Substitutions in a minibinder against Staphylococcus ComK

A histidine, set in a loop just ahead of a strand, gathered three hydrophobic binder side chains around it in the starting model. It belonged to the target, competence protein ComK from Staphylococcus. All structures and binding effects described here were computed, and none was measured.

Target sequence: MNVTKLDQLLYLKTCTSNKISTECKYLEHTEIIPKSMKQVLYHYLEFYGRYLPLQIKVAKRLLHINKLVPIYVNQQTILFPIRPQRSPIQCYINAKHIVAMHAINNHIIIVFEQQIQLIIDAPYTLIYNKWKESLLLSHLIPLNYAID

Starting binder, 73 residues: GEAELAAARAEAERVLREQGRRLVSFEASAEGVRITLRVGPESSPNAFDIEVEVPYKHLDRLIASGLYDWRPR

This is the structural model for those sequences.
Amino acid sequence: MNVTKLDQLLYLKTCTSNKISTECKYLEHTEIIPKSMKQVLYHYLEFYGRYLPLQIKVAKRLLHINKLVPIYVNQQTILFPIRPQRSPIQCYINAKHIVAMHAINNHIIIVFEQQIQLIIDAPYTLIYNKWKESLLLSHLIPLNYAID
Amino acid sequence: GEAELAAARAEAERVLREQGRRLVSFEASAEGVRITLRVGPESSPNAFDIEVEVPYKHLDRLIASGLYDWRPR
Repeated sequence: MNVTKLDQLLYLKTCTSNKISTECKYLEHTEIIPKSMKQVLYHYLEFYGRYLPLQIKVAKRLLHINKLVPIYVNQQTILFPIRPQRSPIQCYINAKHIVAMHAINNHIIIVFEQQIQLIIDAPYTLIYNKWKESLLLSHLIPLNYAID
Repeated sequence: GEAELAAARAEAERVLREQGRRLVSFEASAEGVRITLRVGPESSPNAFDIEVEVPYKHLDRLIASGLYDWRPR
């Protein structure tokens, strides 16, 4: 329950409503929480004694990137964004649960376990590169931080 | 059916009470159940509701596992 809840997280998505809400899609259920994406990310990181600005700084350094920065939560949960920070609609995808990607014109279908799908209006190459960056981050973090 | 849903609702309420939480609503649809639960004391301005959507095939496991639980460190 405690640790396994975040291990089952597939994606986070801003709800389009009158109130600020975040959809948290897990493998077997969905939670809709009346919190902003930033609040949800802070909350998840706190379970592991982590701090969002530091995670961003570390990932930027290790990956040599400046935008759309993947967030390391734990070894089973690396959340990459697909929209700029200023976007009113945010989406973070857990790279560790992606089992397939299919391009259809200007859309991508991301497939997770149990045939759960997320359709995104974004180029395939963007998602593929962020997926690779996230997996690389999951490799680099233990080499630079886990021993200490 | 209706009897199975009533049993699931009763079990969800029991599990939530054991966690110190409240069942606000339990609504069935074609695809599954939407459960609304309240976190925090009723009088608290910081209390909030979490909406949980679960397909029927996972409903009993979700209730038994207590995956409703939002816990900070």

That histidine was His29, and its partners on the binder were Val52, Val54 and Leu62. Beside it, the binder's third strand paired with the target strand running from Thr30 to Ile33, while the binder's second helix and C-terminal loop supplied further contacts. Each binder mutant was made from the baseline, meaning the best design up to that point, and compared with it.

Y68S, in the binder's C-terminal loop, scored far below the baseline. Tyr68 had only grazed the target's Glu31, yet with serine there the binder could not be placed reliably on the target. So light a contact did not explain so large a drop.

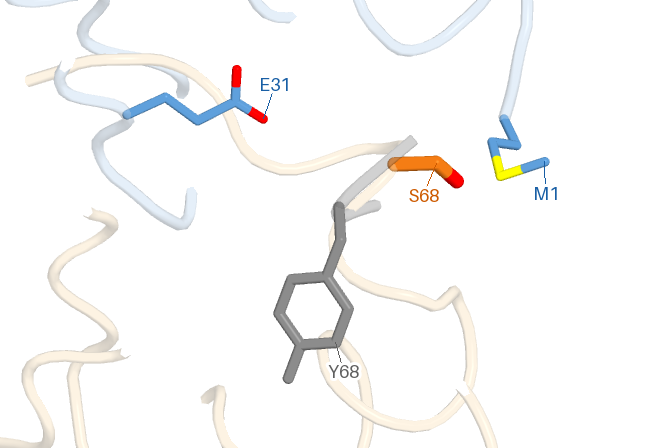
Y68S overlaid on the baseline pose near target Met1 and Glu31, with the old side chain gray, the new one orange and target residues blue. The close-ups each come from a single predicted structure, whose polar contacts are dashed; the text counts only contacts that most of the models share.

F48R, in the third strand, was expected to reduce affinity sharply. Phe48 had rested against the target's Pro34 and Lys35, and the mutant had no dependable binding pose. An aromatic ring suits the nonpolar surfaces of proline and the lysine stem, whereas arginine probably brought an unwelcome positive charge close to Lys35.

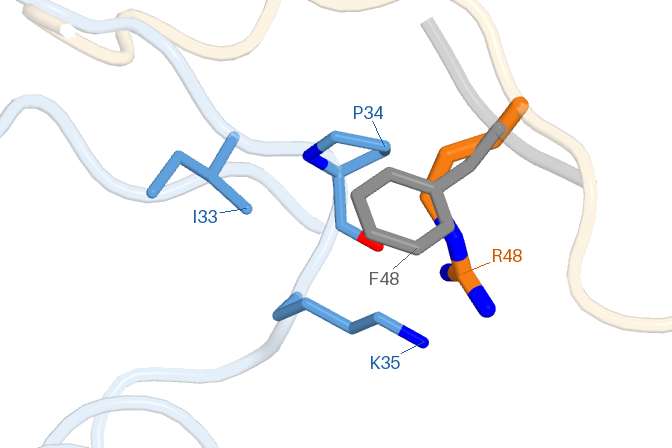
F48R overlaid on the baseline pose, with target Ile33, Pro34 and Lys35.

The loop substitution L67R was expected to hurt badly. Leu67 had made only glancing contact with target Glu31, and the mutant's placement was uncertain. The leucine may have supported the loop's shape in a way that a long, charged side chain could not.

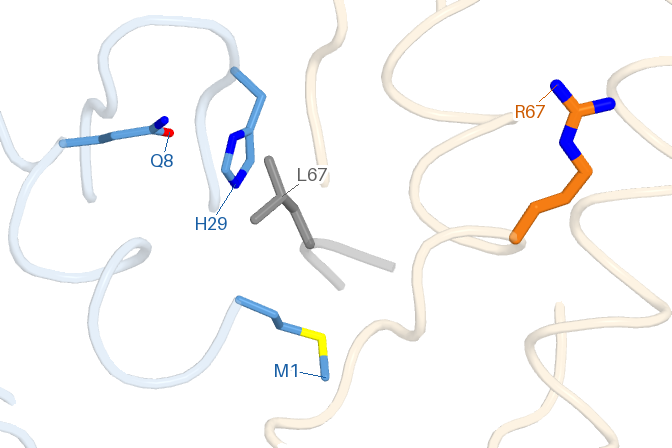
L67R superimposed on the baseline pose, with target Met1, Gln8 and His29.

Two residues along, D69I scored far below the baseline. Asp69 had hydrogen-bonded through its backbone to target Lys5, and no trustworthy complex emerged with isoleucine. Since isoleucine has the same backbone groups, the cause may have been an altered loop shape or the loss of a negative charge near the lysine.

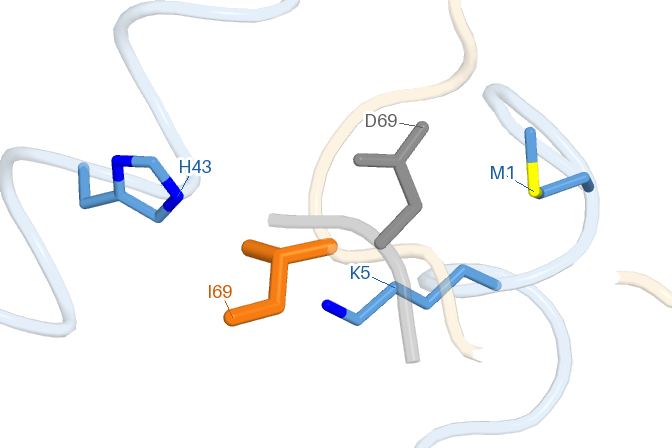
D69I overlaid on the baseline pose, with target Met1, Lys5 and His43.

With L67F, affinity was expected to fall steeply. The leucine's faint touch on target Glu31 gave way to a complex too uncertain to interpret. Phenylalanine is also hydrophobic, which suggested that size or shape mattered at this loop position.

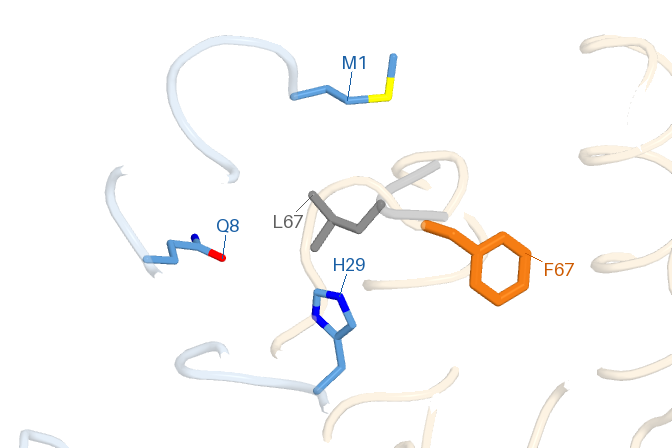
L67F superimposed on the baseline pose, with target Met1, Gln8 and His29.

R71V, near the end of the same loop, scored far below the baseline. Arg71 had merely brushed target His43, and the valine mutant could not be positioned with any certainty. The substitution removed a positive charge and added a branched side chain, but the contacts did not reveal why that mattered.

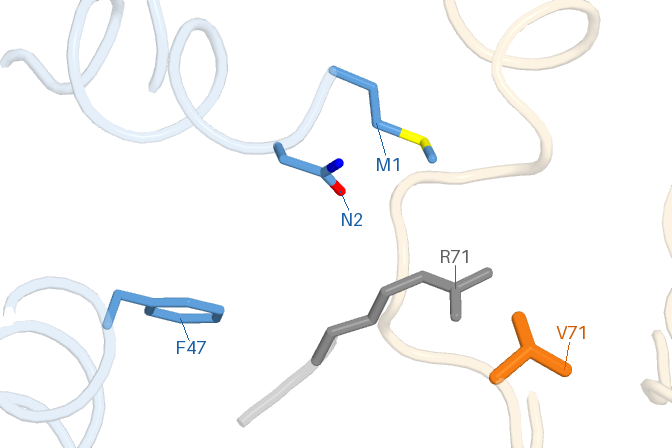
R71V overlaid on the baseline pose, with target Met1, Asn2 and Phe47.

L62P, in the second helix, was expected to hurt severely. Leu62 had lain against target His29, and the mutant found no convincing pose. Proline lacks the amide hydrogen that a helix uses, so it probably distorted the helix as well as removing that packing. The starting binder remained the baseline.

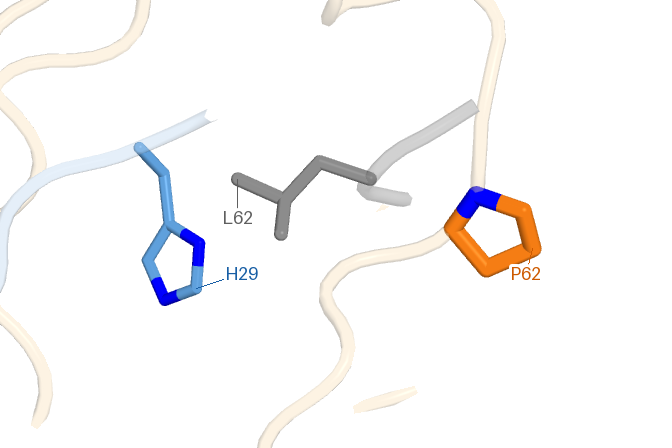
L62P overlaid on the baseline pose, with target His29.

E51I, in the third strand, was expected to enhance affinity and became the new baseline. Glutamate and isoleucine both made a backbone-to-backbone hydrogen bond with target Ile32, and elsewhere the backbone of binder Leu67 gained a hydrogen bond to target Lys5. Beta-branched residues favor strands, so isoleucine may have steadied the pairing while giving Ile32 a nonpolar neighbor of suitable size.

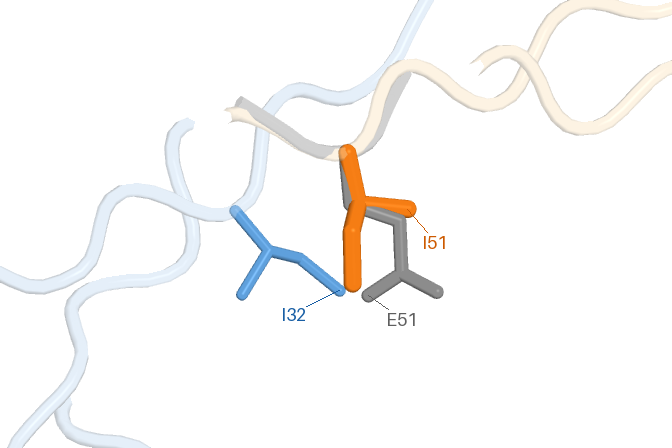
E51I shown with target Ile32.

F48Q scored below this baseline. Where the phenylalanine had reached from the third strand to both Pro34 and Lys35 of the target, glutamine kept only Pro34. The hydrogen bond from binder Leu67 to target Lys5 also disappeared. Together with the arginine mutant, this suggested that the target loop preferred a broad nonpolar face to a flexible polar side chain.

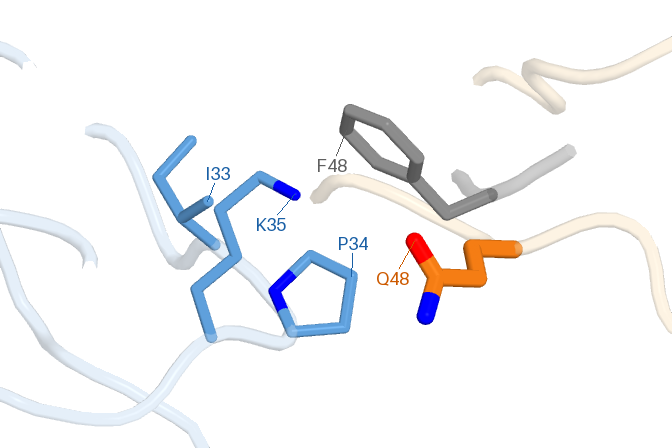
F48Q shown with target Ile33, Pro34 and Lys35.

In the second helix, R61M was expected to reduce affinity. Arg61 had formed a salt bridge with target Glu28, whereas methionine made no lasting contact with the target, and the bond between binder Leu67 and target Lys5 was again lost. Methionine offers much of arginine's length without its charge, so the charge was probably what counted beside this acidic residue.

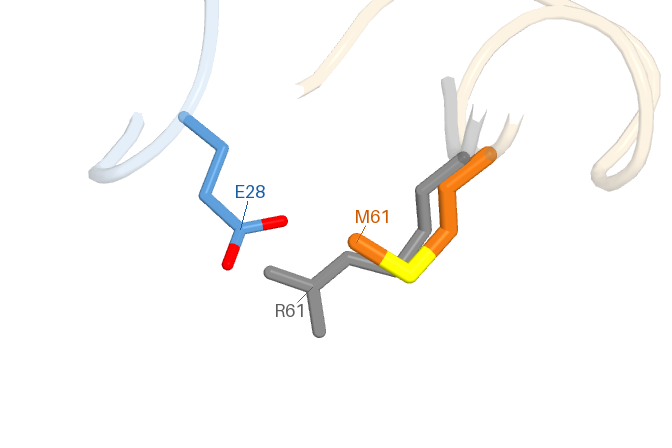
R61M shown with target Glu28.

Y68S, now made alongside Ile51, was expected to help and was carried forward. Tyr68 had only skimmed target Lys5, His29 and Glu31, but Ser68 hydrogen-bonded to Glu31. Binder Ser65 also gained a hydrogen bond to target Lys5, and binder Arg73 a salt bridge with target Glu46. The same substitution had scored far below the starting binder, so its effect depended on position 51. Perhaps the small serine let the loop settle against the target only once the strand pairing was secure. The baseline now held both E51I and Y68S.

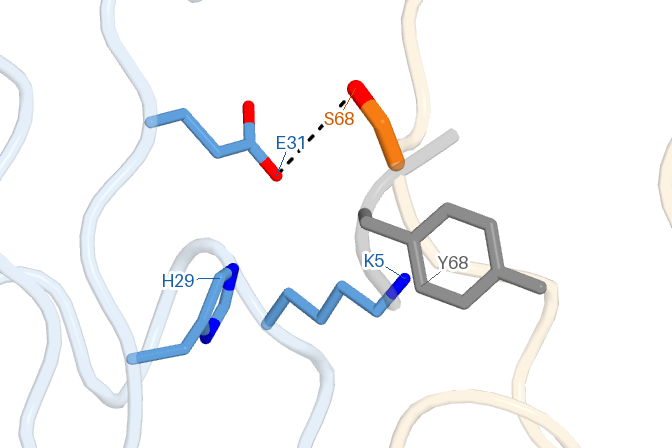
Y68S shown with target Lys5, His29 and Glu31.

I51W was expected to cause a large loss of affinity. In the baseline, Ile51 both hydrogen-bonded to the backbone of target Ile32 and nestled against that residue, while the tryptophan mutant had no reliable placement. Hydrophobicity alone was apparently not enough. The large ring system may have crowded the paired strands, and it lacks isoleucine's beta branch.

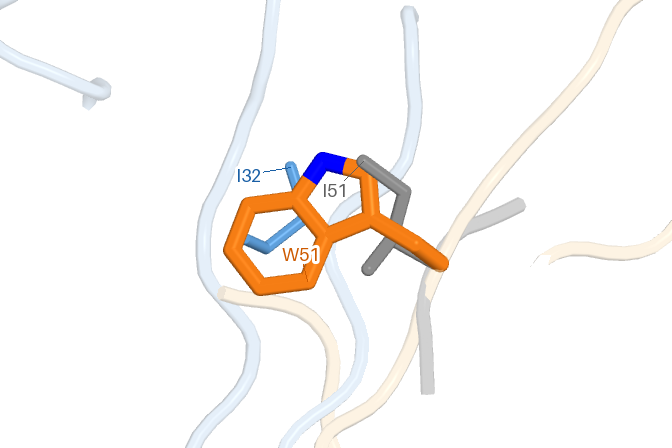
I51W overlaid on the baseline pose, with target Ile32.

W70M, in the C-terminal loop, scored about level with the baseline and was not kept. Trp70 had covered target Ile33, Lys35, Val40 and His43. Methionine retained only Ile33 and His43, and binder Ile51 lost its packing against target Ile32. A flexible nonpolar side chain may have covered the part of this patch that mattered most, although the contacts did not show why the losses cost so little.

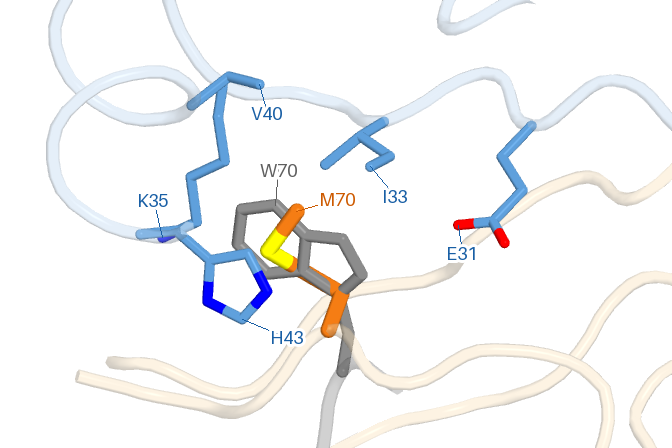
W70M shown with target Glu31, Ile33, Lys35, Val40 and His43.

L67S was expected to hurt. The backbone hydrogen bond from Leu67 to target Lys5 gave way to faint contacts with Lys5 and Glu31. Binder Arg61 gained packing against target Glu28, but binder Arg73 lost its salt bridge with target Glu46. Since arginine and phenylalanine had also fared poorly here, a medium-sized aliphatic side chain probably helped hold the loop in position.

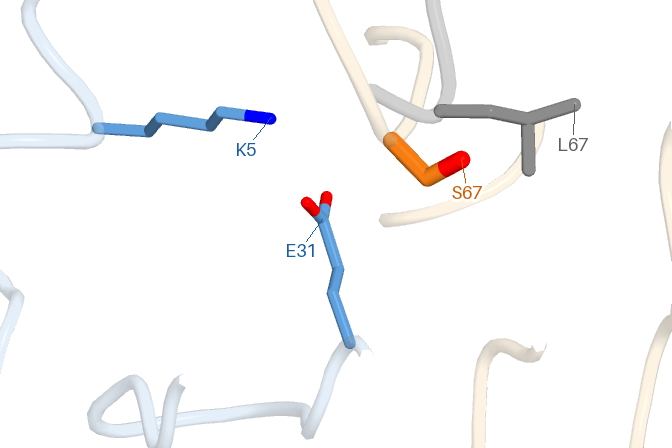
L67S shown with target Lys5 and Glu31.

I50V, in the third strand, was expected to leave affinity essentially unchanged, and Ile50 stayed. Both side chains lay against target Ile33. Valine is one carbon smaller but still nonpolar and beta-branched, which seemed sufficient for this contact.

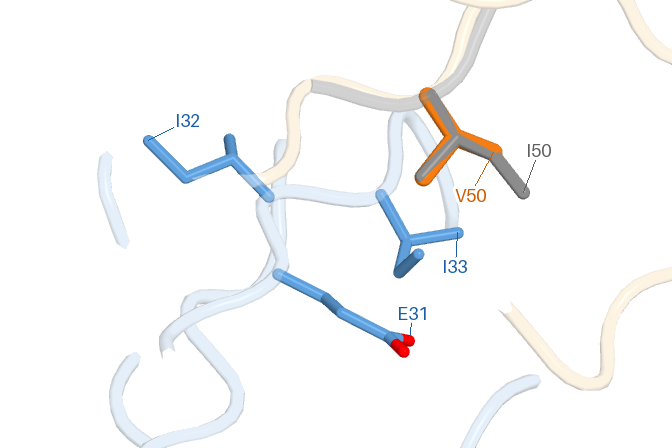
I50V shown with target Glu31, Ile32 and Ile33.

P55V, in the loop between the third strand and second helix, scored below the baseline. Pro55 had made marginal contact with target Glu28, and valine had no consistent partner on the target. That small difference hardly explained the result. Proline's rigid ring may have helped set the turn into the helix.

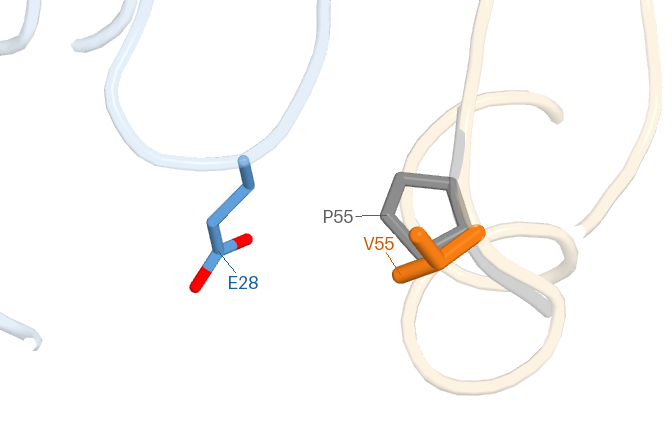
P55V shown with target Glu28.

The best design in the series carried E51I and Y68S. It scored far above the starting binder, and its interface was predicted with confidence.

Final binder: GEAELAAARAEAERVLREQGRRLVSFEASAEGVRITLRVGPESSPNAFDIIVEVPYKHLDRLIASGLSDWRPR

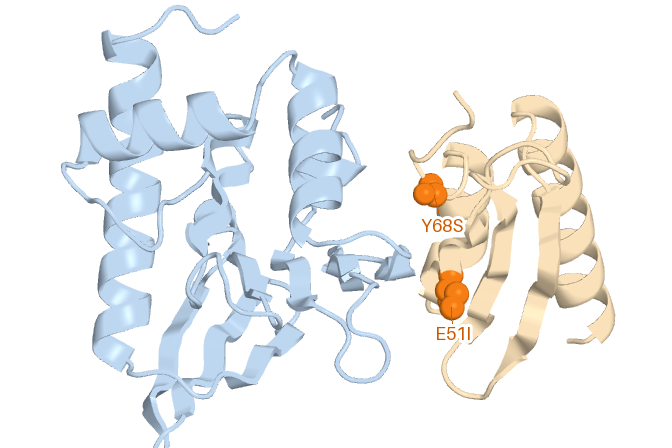
The final complex, with the target pale blue, the binder pale orange and the side chains changed by E51I and Y68S as orange spheres.

Overall, the predictions favored a binder that paired a strand with the target's, through backbone hydrogen bonds from binder positions 51 and 53 to target Ile32 and Thr30. Along that strand they preferred phenylalanine at 48 against target Pro34 and Lys35, isoleucine or valine at 50 against Ile33, and isoleucine at 51 beside Ile32. Nonpolar binder residues Val54 and Leu62 covered target His29, while a positive side chain at 61 suited target Glu28.

In the binder's C-terminal loop, the predictions favored leucine at 67 and accepted either tryptophan or methionine at 70 against target Ile33 and His43. Serine at 68, bonded to target Glu31, was favored only in the company of Ile51. They disfavored arginine or glutamine at 48, a bulky ring at 51, loss of the charge at 61 and proline in the helix at 62. The replacements tried for binder Pro55, Leu67, Asp69 and Arg71 were also expected to hurt, so a light or backbone-only contact was no sign that a loop residue could be changed freely.